Interviewer: How does a nanobody hold a surface where greasy side chains lie among charges and exposed backbone groups? That is the problem posed by this site on FliW, a flagellar assembly factor from Eubacteriales.

The target sequence is: MKIVFEKGLPGFENHKNFEISEIEENPKFKVVNSMDDKSVGFIAVSPFDIKKDYEIKLDADTINLLKIDKPEDVLLLNLVTLGKKLENSTVNLKAPLVMSVKNKLGVQLILQDDKYDIKEPLIGCGKDVSNF

The starting nanobody is: DVQLVESGGGVVQPGGSLRLSCVASGYTFDLNFTGWYRQAPGKEREKVAHIIVEDLISYADSAKGRFTISRDESKNTVYLQMNSLRPEDTAAYYCRAYDQSVGLFYWGQGTLVTVSS

Here is the predicted structure of the unmutated complex.
Amino acid sequence: MKIVFEKGLPGFENHKNFEISEIEENPKFKVVNSMDDKSVGFIAVSPFDIKKDYEIKLDADTINLLKIDKPEDVLLLNLVTLGKKLENSTVNLKAPLVMSVKNKLGVQLILQDDKYDIKEPLIGCGKDVSNF
Amino acid sequence: DVQLVESGGGVVQPGGSLRLSCVASGYTFDLNFTGWYRQAPGKEREKVAHIIVEDLISYADSAKGRFTISRDESKNTVYLQMNSLRPEDTAAYYCRAYDQSVGLFYWGQGTLVTVSS
């Protein structure tokens, strides 16, 4: 899936064209690759695999930027920092990638409330590693 | 300026074994996602095995039970032990790694494996 991030992504603000793909045999992990330089990429997951009640509110500027008609057109991904093991790995729930699947547009938001952490554990206490 | 160099390819008979090595050089970085891929003539490159993190290792169906991926951090080396080789395993084998500290994926140059009688 190809997405345009008009403002780029962290550390690569001059890269706007990205491709999102799944990792084979581990499809809950996504790779967000720059099409401007295919060596550039990030690992991401759906926030709903981490917190089933994950919720963000989109302001009017974001809705207009992404040209969102319906809530079901929105896709969320959050960037992962891998540790040595899954228990050491984290996900940035405070800075979601917000995308319109229909319009192929995306933006990274920084959530302004204190509800979500930058370093949320990728797996919670008692969760099964096999879900990845 | 990371470089991945594969070695250990060659020509073997069906049922034989080979051990591929991939040495990472020219760096101070933390490799969290390393893997082996292969490409047969006229086909697309496909995953063989990868280590995402130490406790998350996956194999393509074609490799399960025959191939083992492993890593020696003290040598910055990733291995692929290939047993019970078949003619359909004939391909160029490529190492891949990811350095998340700089957001970069790397590929090696490849090593050839030919399985024929």

Designer: It has to cover the nonpolar parts while giving polar groups partners. Every structure and outcome here is computed, not measured. Numbering runs sequentially along each chain, without an antibody scheme. Each step makes swaps in the binder and is compared with the best design so far.

Interviewer: Is F33Y, in CDR1, likely to make the binder stickier?

Designer: No, likely less sticky, so it is dropped. Binder Phe33 rests on target Ile23 and Ile43, whereas tyrosine only grazes Ile23. The added hydroxyl may sit awkwardly in this arrangement.

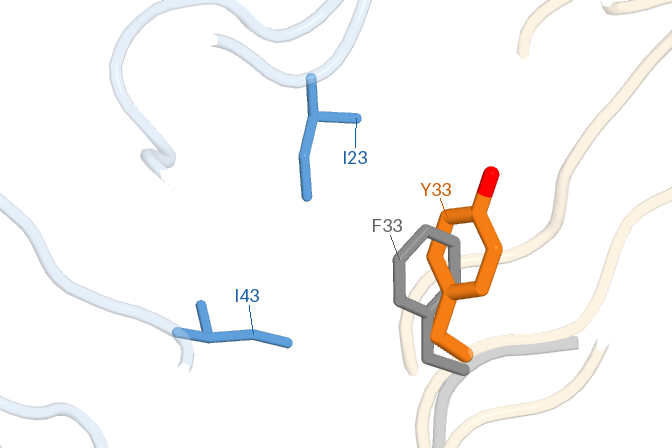
F33Y beside target Ile23 and Ile43, with the old side chain gray, the new one orange and target residues blue. The close-ups each come from a single predicted structure, whose polar contacts are dashed; the text counts only contacts that most of the models share.

Interviewer: Is predicted binding worse or better with I52N, in CDR2?

Designer: Far worse. Binder Ile52 nestles among target Ile23, Asn26, Phe29 and Leu82, and with asparagine no reliable complex emerges. A polar amide probably suits this largely oily patch poorly, so isoleucine stays.

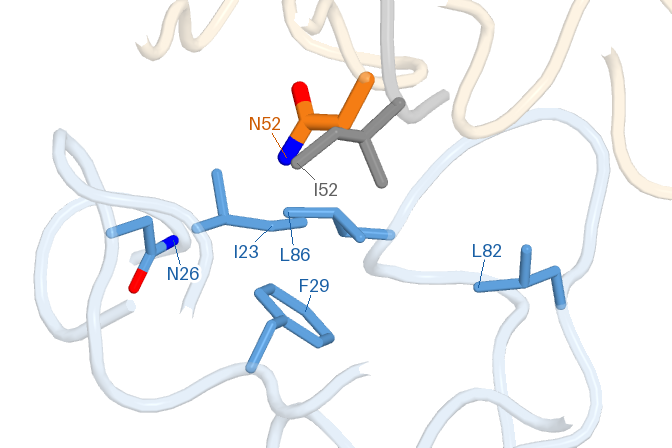
I52N among target Ile23, Asn26, Phe29 and Leu82.

Interviewer: Could N32H+Q100N cost the binder some grip?

Designer: Yes, the modelled grip loosens, and neither is kept. Histidine retains binder Asn32's hydrogen bond to the backbone of target Gly83, and in CDR3 asparagine retains Gln100's contacts with target Thr81 and Leu82. Elsewhere, binder His50 loses its bond to target Asn26, and binder Ile52 leaves Leu82, suggesting a shift in CDR2.

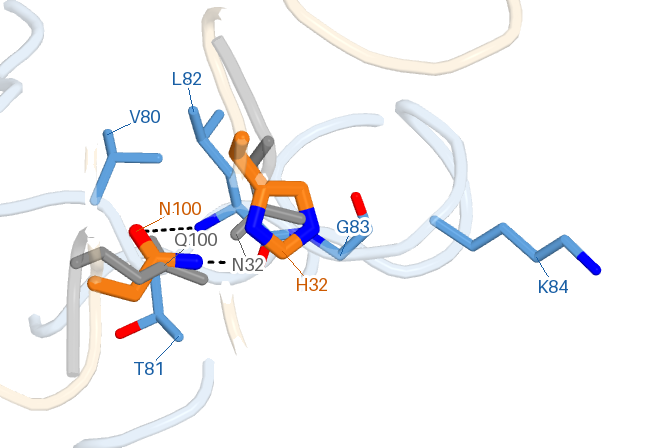
N32H+Q100N near target Thr81, Leu82 and Gly83.

Interviewer: How should I52T+F105W rank for predicted binding?

Designer: Far below the best design so far, with no trustworthy binding position. Binder Phe105, in CDR3, normally lies against target Val31, Ser39 and Gly41. Tryptophan may crowd that spot, or threonine may be too polar at 52; the pair cannot tell us which.

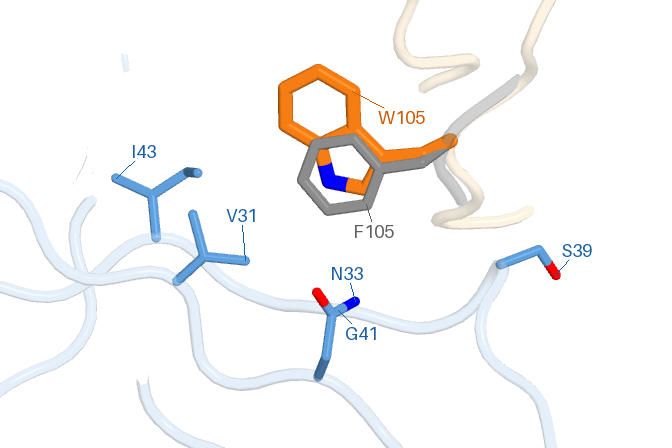
F105W, laid onto the earlier design's pose, near target Val31, Ser39 and Gly41.

Interviewer: Does N32T+F105M weaken the interaction?

Designer: Yes, it is predicted to weaken greatly, and the docking becomes uncertain. Threonine shortens the reach toward target Gly83, while methionine trades a flat ring for a flexible chain. Either could be responsible, and both are discarded.

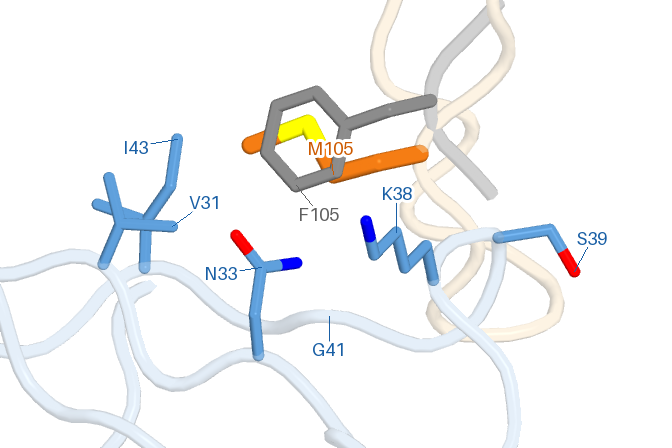
F105M near target Val31, Ser39 and Gly41.

Interviewer: Is V53T+G103S likely to make it stickier?

Designer: Yes, likely stickier, and both carry forward. In CDR2, threonine keeps valine's branched shape and its contacts with target Leu82, Lys85 and Leu86. In CDR3, serine preserves glycine's backbone hydrogen bond with target Gly41 and also touches target Phe12 and Phe42. That extra coverage may help, though neither swap is tested alone.

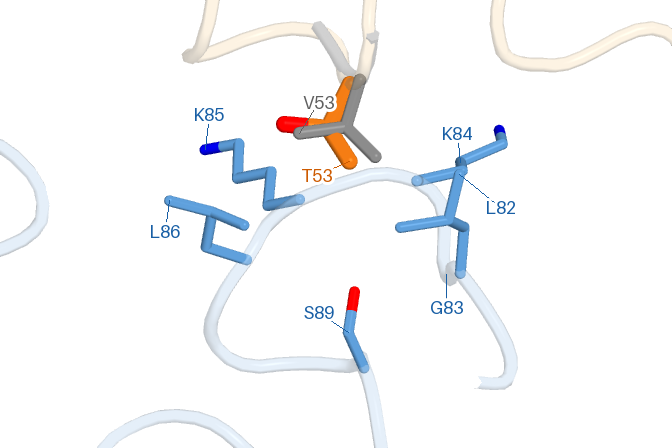
V53T beside target Leu82, Lys85 and Leu86.

Interviewer: Is binding expected to be worse or better with D55Y+L56I, in CDR2?

Designer: Much worse, so both go. Tyrosine loses binder Asp55's hydrogen bond to the backbone of target Leu86. Isoleucine still meets target Phe29 and Leu86 but gives up Leu56's contact with target Phe132. Binder Ile52 also slips off target Asn26 and Phe29, and new contacts elsewhere apparently cannot compensate.

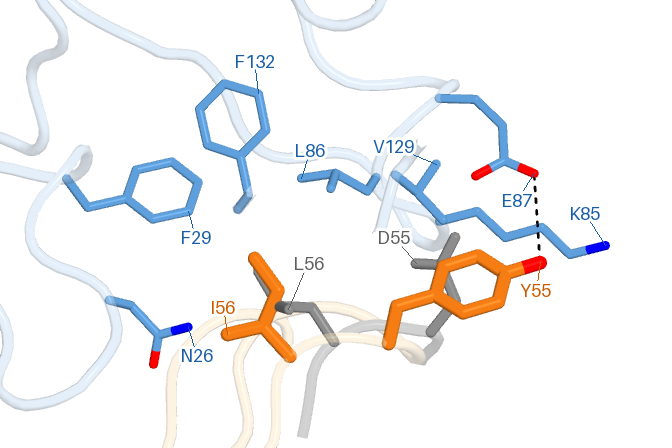
D55Y+L56I near target Phe29, Lys85, Leu86 and Phe132.

Interviewer: Could L56D+S103K loosen the grip?

Designer: Yes, in the prediction it does, and the pair is dropped. Aspartate gains a hydrogen bond to target Asn26 but abandons target Phe29 and Phe132, while lysine keeps serine's contacts. Replacing an oily side chain with a charge beside those rings is a plausible cause, though not isolated.

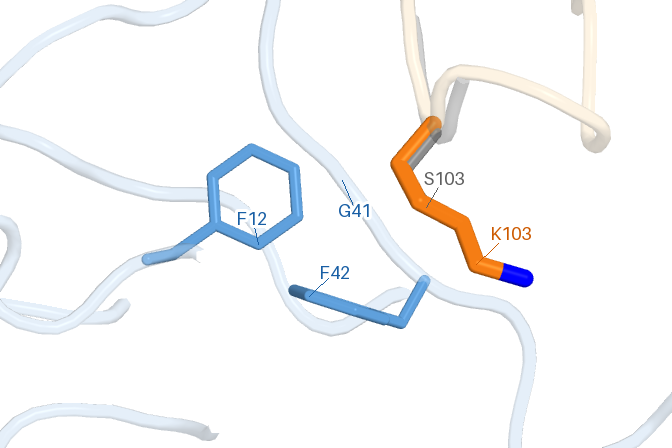
S103K beside target Phe12, Gly41 and Phe42.

Interviewer: Where should F33Y rank now, with binder Thr53 and Ser103 in place?

Designer: Above the best design so far in predicted binding, so it is kept. This time tyrosine rests on both target Ile23 and Ile43, and binder Lys47 and Ser58 gain contacts with target Glu24 and Glu25, respectively. A subtly different seating may accommodate the hydroxyl. The same swap can fare differently in another background.

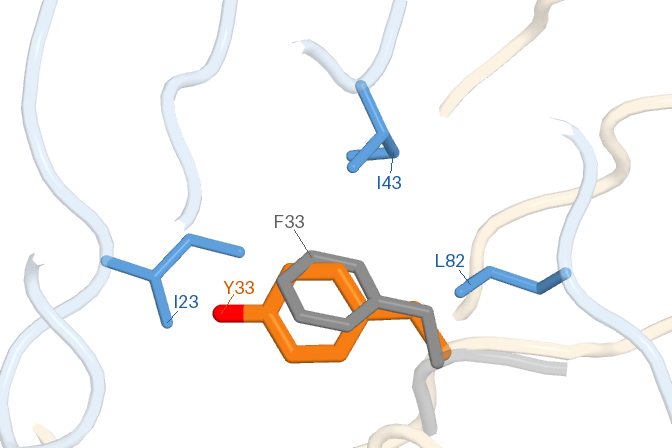
F33Y with target Ile23, Ile43 and Leu82.

Interviewer: Does I52L weaken the interaction?

Designer: No, the computed interaction is essentially unaffected, and isoleucine stays. Leucine misses target Ile23 but still meets target Asn26, Phe29 and Leu82. Similar size and greasiness seem to matter more than exact branching.

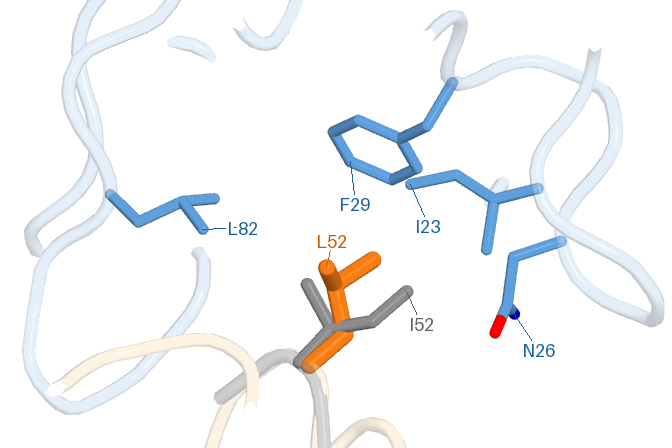
I52L among target Ile23, Asn26, Phe29 and Leu82.

Interviewer: Is N32V+D99N likely to add stickiness?

Designer: Yes, it likely does, and both carry forward. By now binder Asn32 simply leans on target Leu82, as valine does too. Binder residue 99, in CDR3, has no steady target contact in either form. Binder Thr53 regains a contact with Leu82, but the contacts do not clearly explain the gain.

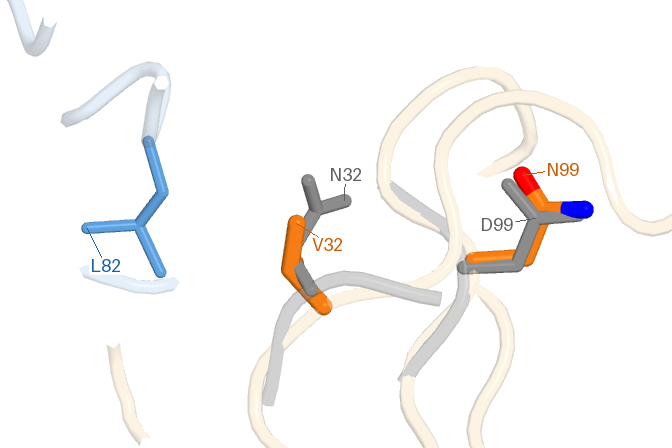
N32V+D99N with target Leu82.

Interviewer: Is modelled binding worse or better with V32Q+L104R?

Designer: Neither; it is about unchanged, so they are not adopted. Glutamine still touches target Leu82. In CDR3, binder Leu104 lies on target Ser39 and Val40; arginine keeps Val40, hydrogen-bonds to Ser39 and forms a salt bridge with target Asp37. Such bonds may only repay the cost of shedding water.

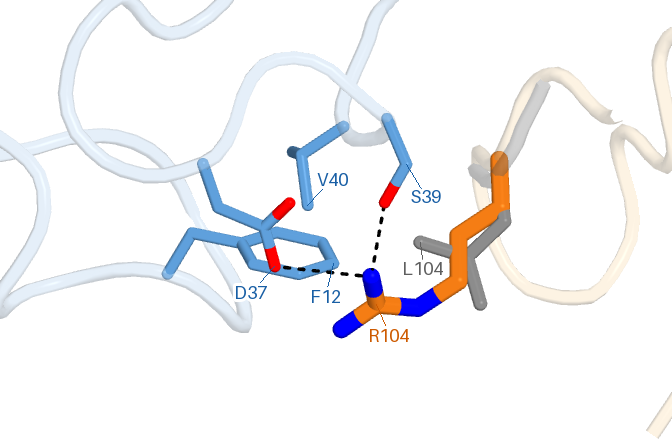
L104R near target Asp37, Ser39 and Val40.

Interviewer: Could Y98I+F105Q, both in CDR3, cost some grip?

Designer: Yes, the predicted grip loosens sharply, and both are rejected. Binder Tyr98 covers target Gly41 and Ile43 and hydrogen-bonds to Gly41's backbone; isoleucine keeps only Ile43. Glutamine adds hydrogen bonds to target Asn33 and Lys38 but leaves target Val31 and Gly41. Flat rings probably cover that glycine, which has no side chain, more effectively.

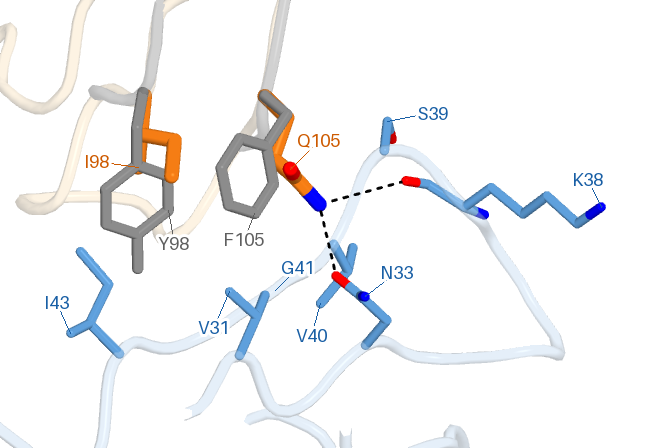
Y98I+F105Q near target Val31, Asn33, Lys38, Gly41 and Ile43.

Interviewer: How should S58Q+Y98R rank?

Designer: Far below the best design so far in predicted binding, without a dependable docking arrangement. Binder Ser58, in CDR2, hydrogen-bonds to target Asn26, and glutamine may be too long for that. Arginine would bring a charge near target Ile43. The blame cannot be divided.

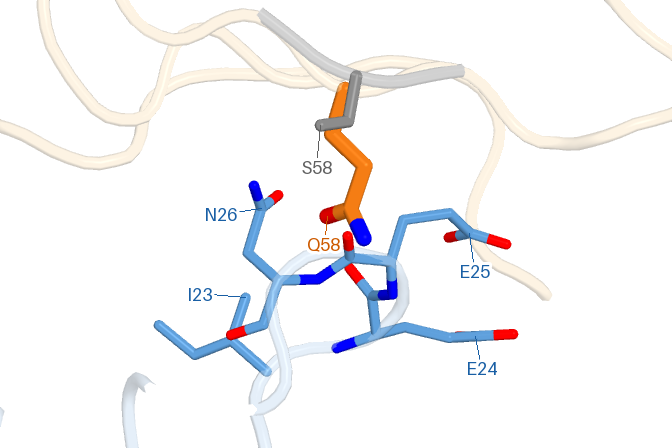
S58Q, laid onto the earlier design's pose, near target Glu25 and Asn26.

Interviewer: Does S103F weaken the interaction?

Designer: No, it is predicted to stay much the same, so serine remains. Phenylalanine touches the same target Phe12 and Phe42 and keeps the backbone bond with target Gly41. Extra bulk seems to buy nothing here.

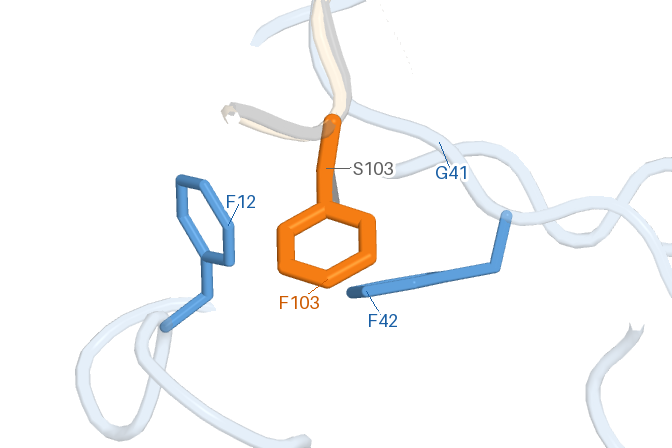
S103F beside target Phe12, Gly41 and Phe42.

Interviewer: Is F105P likely to make the binder stickier?

Designer: No, likely far less sticky, with no credible complex. Proline removes the ring that rests on target Val31 and lacks a backbone NH, which could disrupt the backbone pairing with target Ser39. Phenylalanine stays.

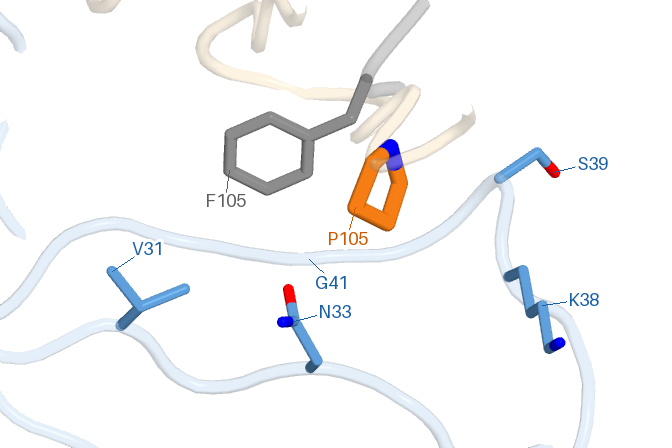
F105P near target Val31, Ser39 and Gly41.

Interviewer: Which design comes out best overall?

Designer: The one carrying N32V+F33Y+V53T+D99N+G103S, predicted to bind far better than the start, with a confidently modelled interface.

Its sequence is: DVQLVESGGGVVQPGGSLRLSCVASGYTFDLVYTGWYRQAPGKEREKVAHIITEDLISYADSAKGRFTISRDESKNTVYLQMNSLRPEDTAAYYCRAYNQSVSLFYWGQGTLVTVSS

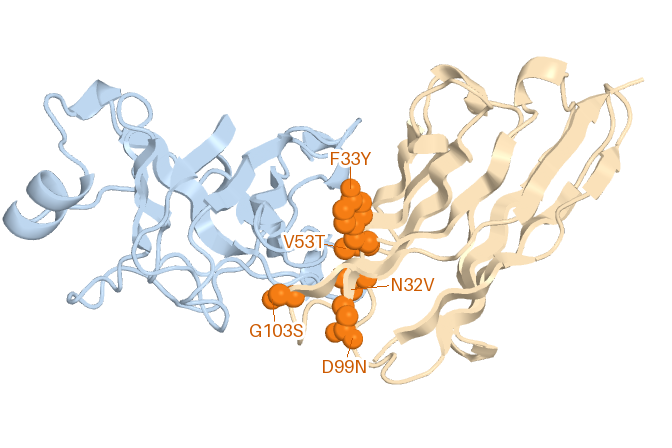
The whole final complex, with the target pale blue, the binder pale orange and side chains that differ from the start as orange spheres.

Interviewer: What does this target want from a binder?

Designer: The predictions favor nonpolar cover framed by hydrogen bonds. In CDR2, that means isoleucine or leucine at 52 and Leu56 around target Phe29, with binder Asp55 bonding to the backbone of target Leu86, and binder His50 and Ser58 to target Asn26. In CDR3, they favor the rings of Tyr98 and Phe105 over target Gly41, with backbone pairing from binder positions 103 and 105. Binder position 33 suits a ring against target Ile23 and Ile43, with tyrosine preferred only in the later background. Binder positions 32, 103 and 104 appear more tolerant.

The predictions argue against polar residues at 52 and against replacing Phe105, and, from paired swaps only, against disturbing Asp55, Leu56, Ser58 or Tyr98. Trading nonpolar cover for extra hydrogen bonds brings no predicted gain.